Mutating a minibinder against shikimate kinase

Target, shikimate kinase from Eubacteriales: MRIIICGLNGAGKSTLGKALAEQLHYEFRDIEDYYFPKTDDKYEYSVLRTEEEVAALLLKDLEENENVVLASVRGNYSKQIEKLFDLAVCIDIPKEIRMARVRKRSNDKFGNRMLPGGDLYESEERFFKMVAARSDDHAKRWLTELSCPVISIDGTAEVATNVEIILKRIDC

Starting binder, 72 residues: LPETLSKDEKNQLDVLFDKIKEAKAAGKLIVLFIFDPEAQVVTLVAKNGDKIVLNIDPLLVQEYLRYLYGDD

Backbone model:
């Protein structure tokens, strides 16, 4: 099976997706790893793939791996990719909780650089404003065109509880 | 574009996406962005190695793409 764990920034997609993949003995993929290529050298800090390149790499990886859990905000990179999902799991979470998680992640990553006077302060504040303004309804619209089942889970619940809910759905 | 962006920020992002669209129409698939905050440029890299340098705010572009593509 190919399972997508989706939701807005800070919903806990990667944490839930890793735990689910471990229980299923499936491969785990995070969409962020396609956007930011990993290197083993002193590569320049700011290299990012385009959506078109990410879609090509994702399609190839999904075609080659039948048993995978993907963590991604959305899955509508192409109609071919959309058709490969067997289950979509949408994480519902209150805005205040996901925003606190997004800010904590940024602070853990950048530290004083994202604080007032830091070189990343204005860019991170701009990012937080964009994420906070994102509509749940708008972010979920891509799900309406999926042919696979879509389930919702409570992002404030324990990870193990949500894994059990998903496993029960898979066994049905 | 997000309503939280200023008019100038939206114009810079429009330049970016218009250039990607122009490159694709010319048969140049853009595959990478290179951000240089010191030079205040974003470099588009095509699959064939061709480069297009844009005088736009790299941090703006990086943050918008993080928002658009994932939960960086």
């Amino acid at each position: 099976m190919r399972i997508i764990i989706c939701g807005l920034n800070g919903a806990g997609k990667s944490t839930l997706g890793k735990a689910l993949a471990e229980q299923l003995h499936y491969e785990f993929r995070d969409i962020e790893d396609y956007y930011f290529p990993k290197t083993d050298d002193k590569y320049e800090y700011s290299v990012l793939r385009t959506e078109e390149e990410v879609a090509a790499l994702l399609l190839k990886d999904l075609e080659e791996n039948e048993n995978v859990v993907l963590a991604s905000v959305r899955g509508n990179y192409s109609k071919q990719i959309e058709k490969l999902f067997d289950l979509a799991v949408c994480i519902d979470i209150p805005k205040e909780i996901r925003m606190a998680r997004v800010r904590k992640r940024s602070n853990d990553k950048f530290g004083n650089r994202m604080l007032p006077g830091g070189d990343l302060y204005e860019s991170e504040e701009r990012f937080f404003k964009m994420v906070a303004a994102r509509s749940d309804d708008h972010a979920k619209r891509w799900l309406t065109e999926l042919s696979c089942p879509v389930i919702s889970i409570d992002g404030t619940a324990e990870v193990a509880t949500n894994v059990e809910i998903i496993l029960k759905r898979i066994d049905c | 574009l997000p309503e939280t962006l200023s008019k100038d920020e939206k114009n810079q992002l429009d330049v970016l996406f218009d250039k990607i669209k122009e490159a694709k129409a010319a048969g140049k698939l853009i595959v990478l962005f290179i951000f240089d905050p010191e030079a205040q440029v974003v470099t588009l890299v095509a699959k064939n190695g061709d480069k297009i340098v844009l005088n736009i705010d790299p941090l703006l572009v990086q943050e918008y793409l993080r928002y658009l593509y994932g939960d960086d």

The site has two main parts. The binder's first strand pairs, backbone to backbone, with target Ser46, Leu48 and Thr50. Its second helix and N-terminal residues lie against the target helix bearing Arg126, Phe127 and Met130. All structures and changes in binding here are computed, not measured.

Step 1. Is predicted binding worse or better with Glu9Gln and Phe33Met?

Result: Neither; the starting design remains the running best. Binder Met33 keeps the backbone bond to target Leu48, while Gln9 loses the salt bridge to target Arg126. Other contacts with that arginine also go, at no evident net cost.

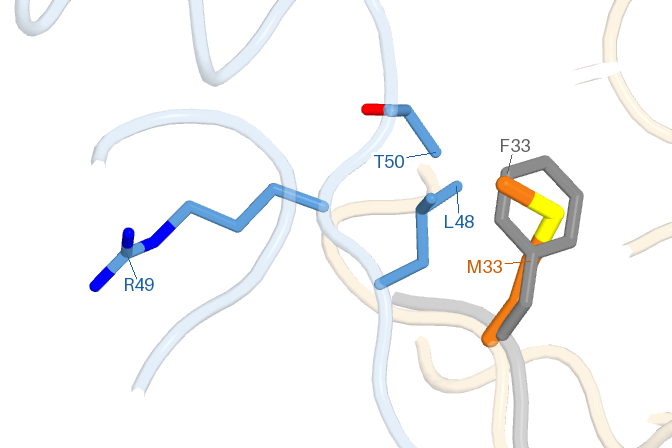
Phe33Met, with the old side chain gray, the new one orange, and target Leu48, Arg49 and Thr50 blue. These views use one predicted model apiece and draw its polar contacts as dashes; the text follows the consensus of the predictions, so the two can differ.

Step 2. Do Leu5Gln and Tyr69Met leave predicted binding intact?

Result: Yes, essentially untouched, and neither is kept. Binder Gln5 gives up most of leucine's packing on target Arg126 and Met130. Binder Met69 still meets target Tyr35 and trades Leu48 for Phe36, perhaps an even hydrophobic exchange.

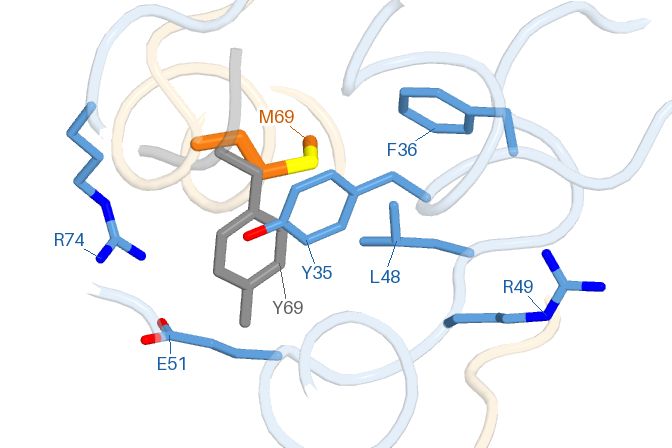
Tyr69Met with target Tyr35, Phe36 and Leu48.

Step 3. Phe35Ala would impair recognition of the target. True?

Result: Not true; predicted recognition improves greatly, making this the running best. Binder Ala35 keeps the backbone bond to target Ser46 but no longer reaches Leu48. Meanwhile binder Gln62 settles against target Tyr45, and binder Leu65 and Arg66 against target Phe36. The bulky ring probably kept the second helix from seating closely.

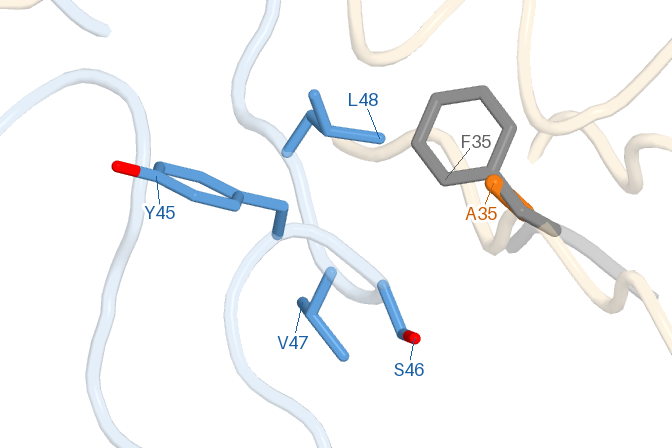
Phe35Ala with target Tyr45, Ser46 and Leu48.

Step 4. Do Leu60Glu, Tyr64Met, Tyr69Asp and Gly70Val make this a weaker binder?

Result: Yes, it is predicted to be far weaker, and the set is dropped. In the running best, binder Leu60 rests on target Arg126, binder Tyr69 contacts target Tyr35 and Glu51, and binder Gly70 makes a backbone hydrogen bond to target Asn9. The variant cannot be placed reliably on the target, so its contacts cannot show which mutation is responsible.

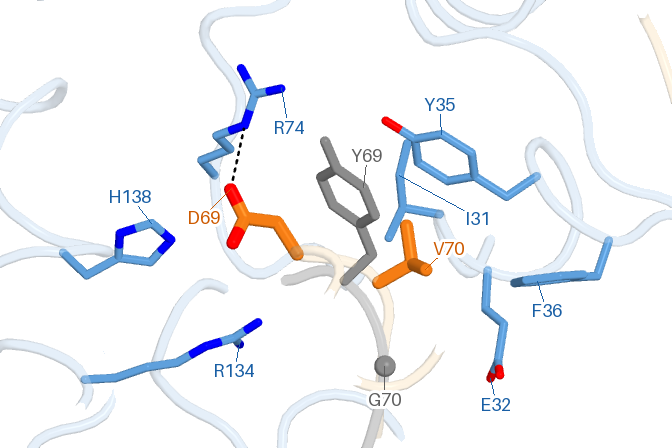
Tyr69Asp and Gly70Val with target Glu32, Tyr35 and Arg74.

Step 5. Would Leu65Phe hurt how this binder sticks to the target?

Result: No, little effect is expected, and leucine stays. The ring keeps contact with target Phe36 and Leu48 and adds Tyr35. This patch seems to accept a larger hydrophobic group without rewarding it.

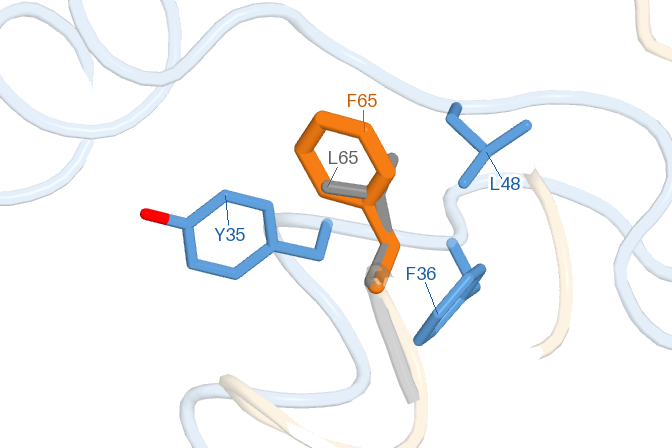
Leu65Phe with target Tyr35, Phe36 and Leu48.

Step 6. Do Leu5Tyr, Gln62His, Glu63Lys and Leu65Lys improve recognition of the target?

Result: No, predicted recognition worsens greatly, and none is kept. Binder Glu63 formed a salt bridge with target Arg126, whereas Lys63 puts a like charge beside it. Binder Tyr5 loses contact with that arginine, and binder Lys65 with target Phe36. Repulsion and lost packing may outweigh the new contacts of binder His62 around target Ser46, though no mutation is tested alone.

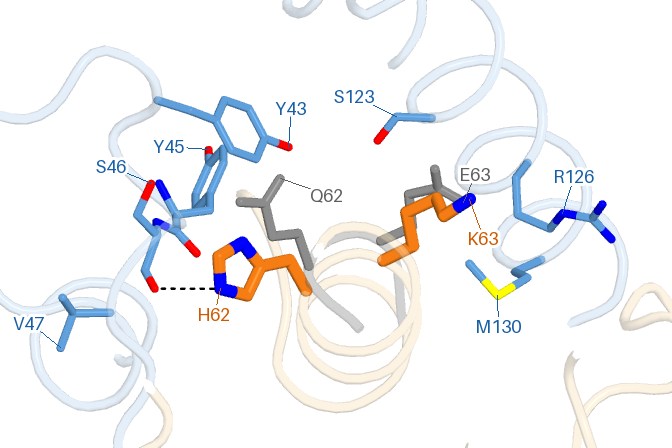
Gln62His and Glu63Lys with target Tyr45, Ser46, Ser123 and Arg126.

Step 7. Is predicted binding worse or better with Leu68Trp?

Result: Worse, so leucine stays. Binder Trp68 leans on target Arg74, but its backbone bond to target Arg134 disappears, as does that from binder Gly70 to target Asn9. The large ring may displace the end of the binder's helix.

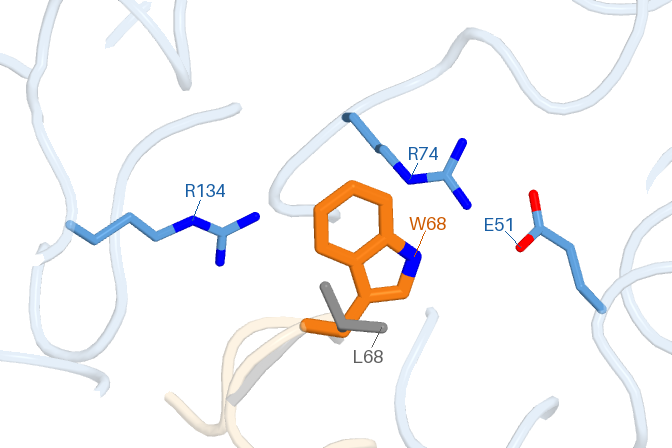
Leu68Trp with target Glu51, Arg74 and Arg134.

Step 8. Do Leu59Glu, Gln62Lys, Arg66Lys and Tyr67Phe leave binding intact?

Result: No, they impair predicted binding and are dropped. Binder Phe67 preserves tyrosine's contacts, which suggests the cost lies elsewhere. Binder Glu59 loses packing on target Leu120 and Ser123, and binder Lys62 leaves target Tyr45. Binder Lys66 retains the salt bridge to target Glu124 but loses Asn9, Phe36 and Tyr45, so arginine may offer more than charge.

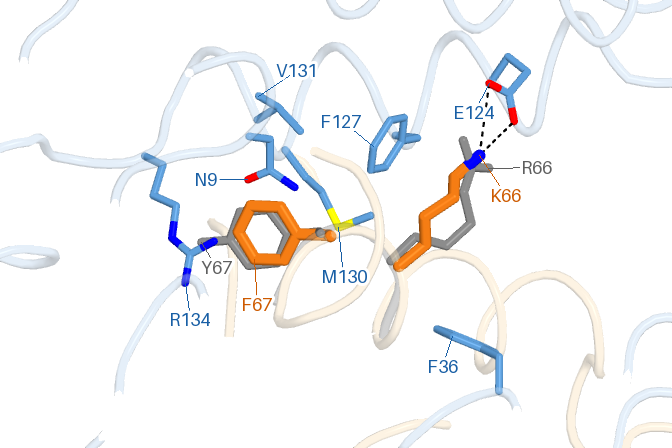
Tyr67Phe and Arg66Lys with target Phe36, Glu124, Phe127 and Arg134.

Step 9. Tyr67Val with Asp71Leu would impair recognition. True?

Result: True, predicted recognition falls sharply, and the running best stands. The smaller binder Val67 loses contact with target Val131 and Asn9. Binder Leu71 cannot form aspartate's salt bridge to target Arg105 and lies instead against target Glu32, Phe36 and Tyr45. Either loss could matter.

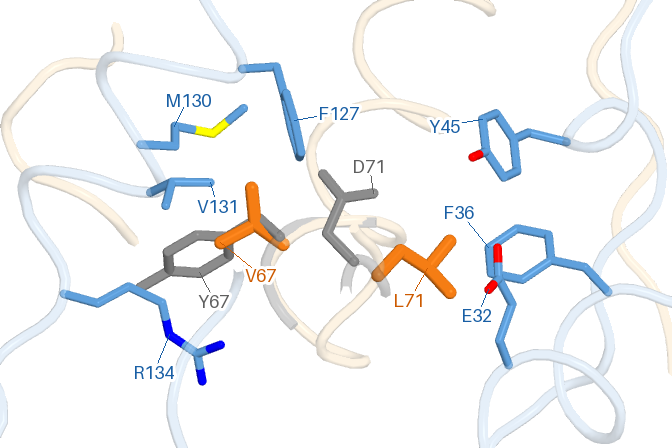
Asp71Leu and Tyr67Val with target Glu32, Phe36, Phe127 and Val131.

Step 10. Do Glu63Asp and Asp72Ser make this a weaker binder?

Result: No, it is predicted to be stronger, and both join the running best. Binder Asp63 keeps its bonds to target Ser123 and Arg126, despite lying near the like-charged target Glu124. Binder Ser72 gives up much of aspartate's hydrogen bonding along target Gly10 to Thr15 but bonds to target Asp30. A neutral hydroxyl may suit that acidic neighbour better, although the credit belongs to the pair.

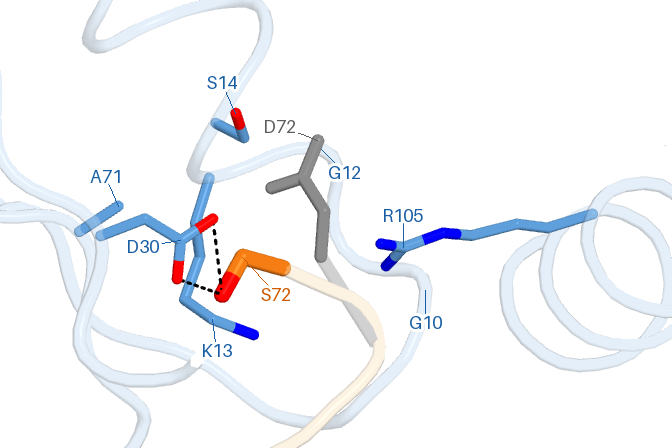
Asp72Ser with target Lys13, Ser14 and Asp30.

Step 11. Would Ile34Leu hurt how this binder sticks?

Result: No, no real effect is predicted, and isoleucine stays. Binder Ile34 only grazes target Ser46, whereas leucine rests against target Val47. Binder Glu38 also loses its salt bridge to target Lys42, so these shifts may be minor or may cancel.

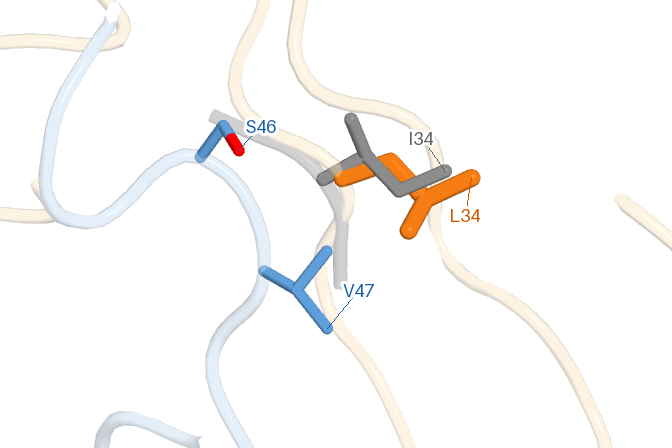
Ile34Leu with target Ser46 and Val47.

Step 12. Do Ile20Thr and Asp71Ile improve recognition?

Result: No, predicted recognition worsens, and both are dropped. Binder Ile71 loses the salt bridge to target Arg105 and moves onto target Phe36 and Tyr45, much as leucine did. The repeat suggests that aspartate's charge matters. Binder position 20 has no consistent target contact either way, though an effect on the binder's fold remains possible.

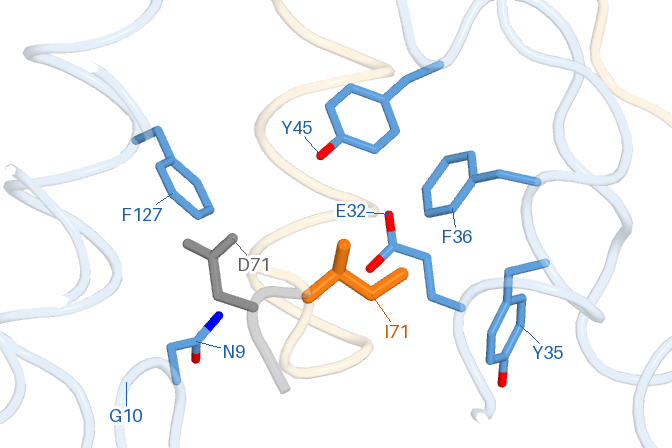
Asp71Ile with target Asn9, Glu32, Phe36 and Tyr45.

Step 13. Is predicted binding worse or better with Glu38Leu?

Result: Neither, so glutamate stays. Binder Glu38 pairs with target Lys42 and touches target Tyr43, while leucine makes no lasting contact. This loop salt bridge appears dispensable.

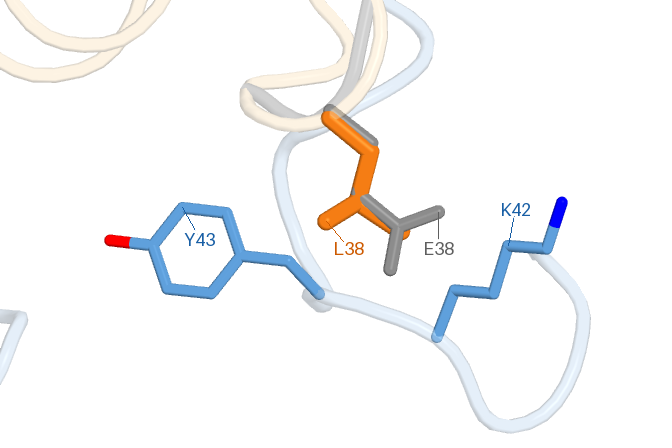
Glu38Leu with target Lys42 and Tyr43.

Step 14. Do Glu9Trp and Ala35Thr leave binding intact?

Result: No, predicted binding is impaired, and neither is kept. Binder Thr35 adds a hydrogen bond to the backbone of target Ser46. Binder Trp9 replaces a salt bridge to target Arg126 with packing, while binder Pro2, Thr4 and Leu5 lose contacts along the same target helix. Tryptophan may dislodge the binder's N-terminus, but its effect is not isolated.

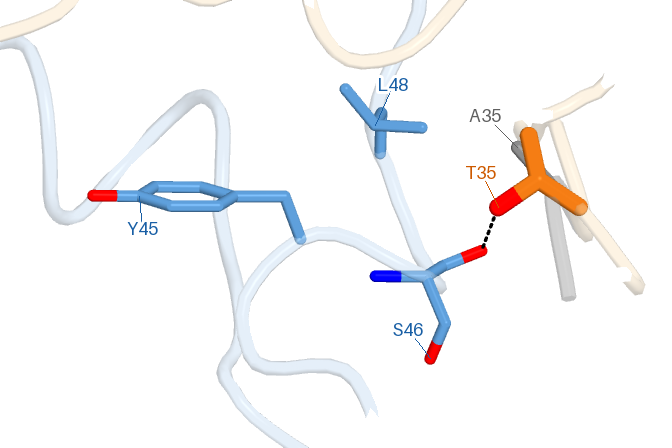
Ala35Thr with target Tyr45, Ser46 and Leu48.

Step 15. Phe33Ile, Ala35Asn, Leu65Tyr and Ser72Thr would impair recognition. True?

Result: Not true; predicted recognition improves, and all enter the running best. Binder Ile33 and Tyr65 preserve their predecessors' contacts. Binder Asn35 adds packing and a hydrogen bond at target Ser46. Binder Thr72 keeps the bond to target Asp30, packs against it and Lys13, and gains a backbone bond to target Ser14. Binder Arg66 also bonds to target Ser106. These polar additions plausibly help, but no single mutation can be credited.

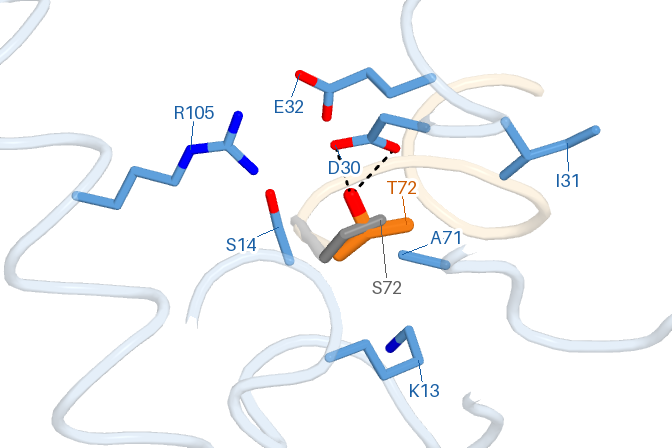
Ser72Thr with target Lys13, Ser14 and Asp30.

The overall best carries Phe33Ile, Phe35Asn, Glu63Asp, Leu65Tyr and Asp72Thr. Its interface is modelled with confidence, and it is predicted to bind far better than the start.

Final sequence: LPETLSKDEKNQLDVLFDKIKEAKAAGKLIVLIINDPEAQVVTLVAKNGDKIVLNIDPLLVQDYYRYLYGDT

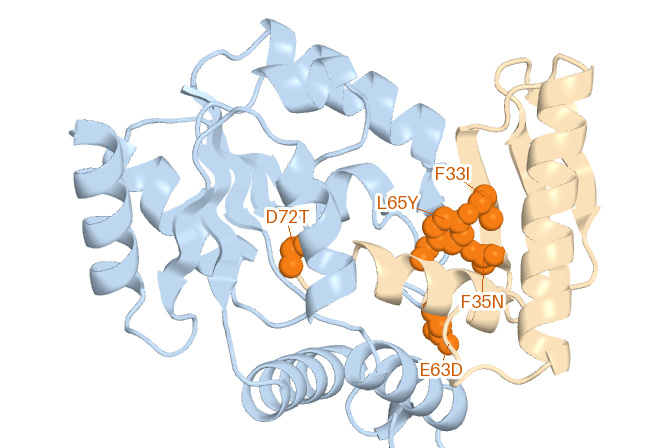
The final complex, with the target pale blue, the binder pale orange and side chains that differ from the start as orange spheres.

The predictions favor a binder whose positions 31, 33 and 35 pair with the backbone of target Thr50, Leu48 and Ser46. The clearest lesson is to avoid phenylalanine at binder position 35, where alanine or a modest polar side chain such as asparagine fits.

Along the binder's second helix and tail, the evidence comes mostly from combined mutations. It favors an acid at 63 facing target Arg126, leucine or an aromatic at 65 on target Phe36 and Leu48, arginine at 66 near target Glu124, and an aromatic at 67 against target Phe127, Met130 and Val131. It also favors aspartate at 71 for target Arg105 and a small hydroxyl side chain at 72 for target Asp30. Predicted binding is poorer in binders carrying lysines at 63 and 65, tryptophan at 9 or 68, or a hydrophobic residue at 71.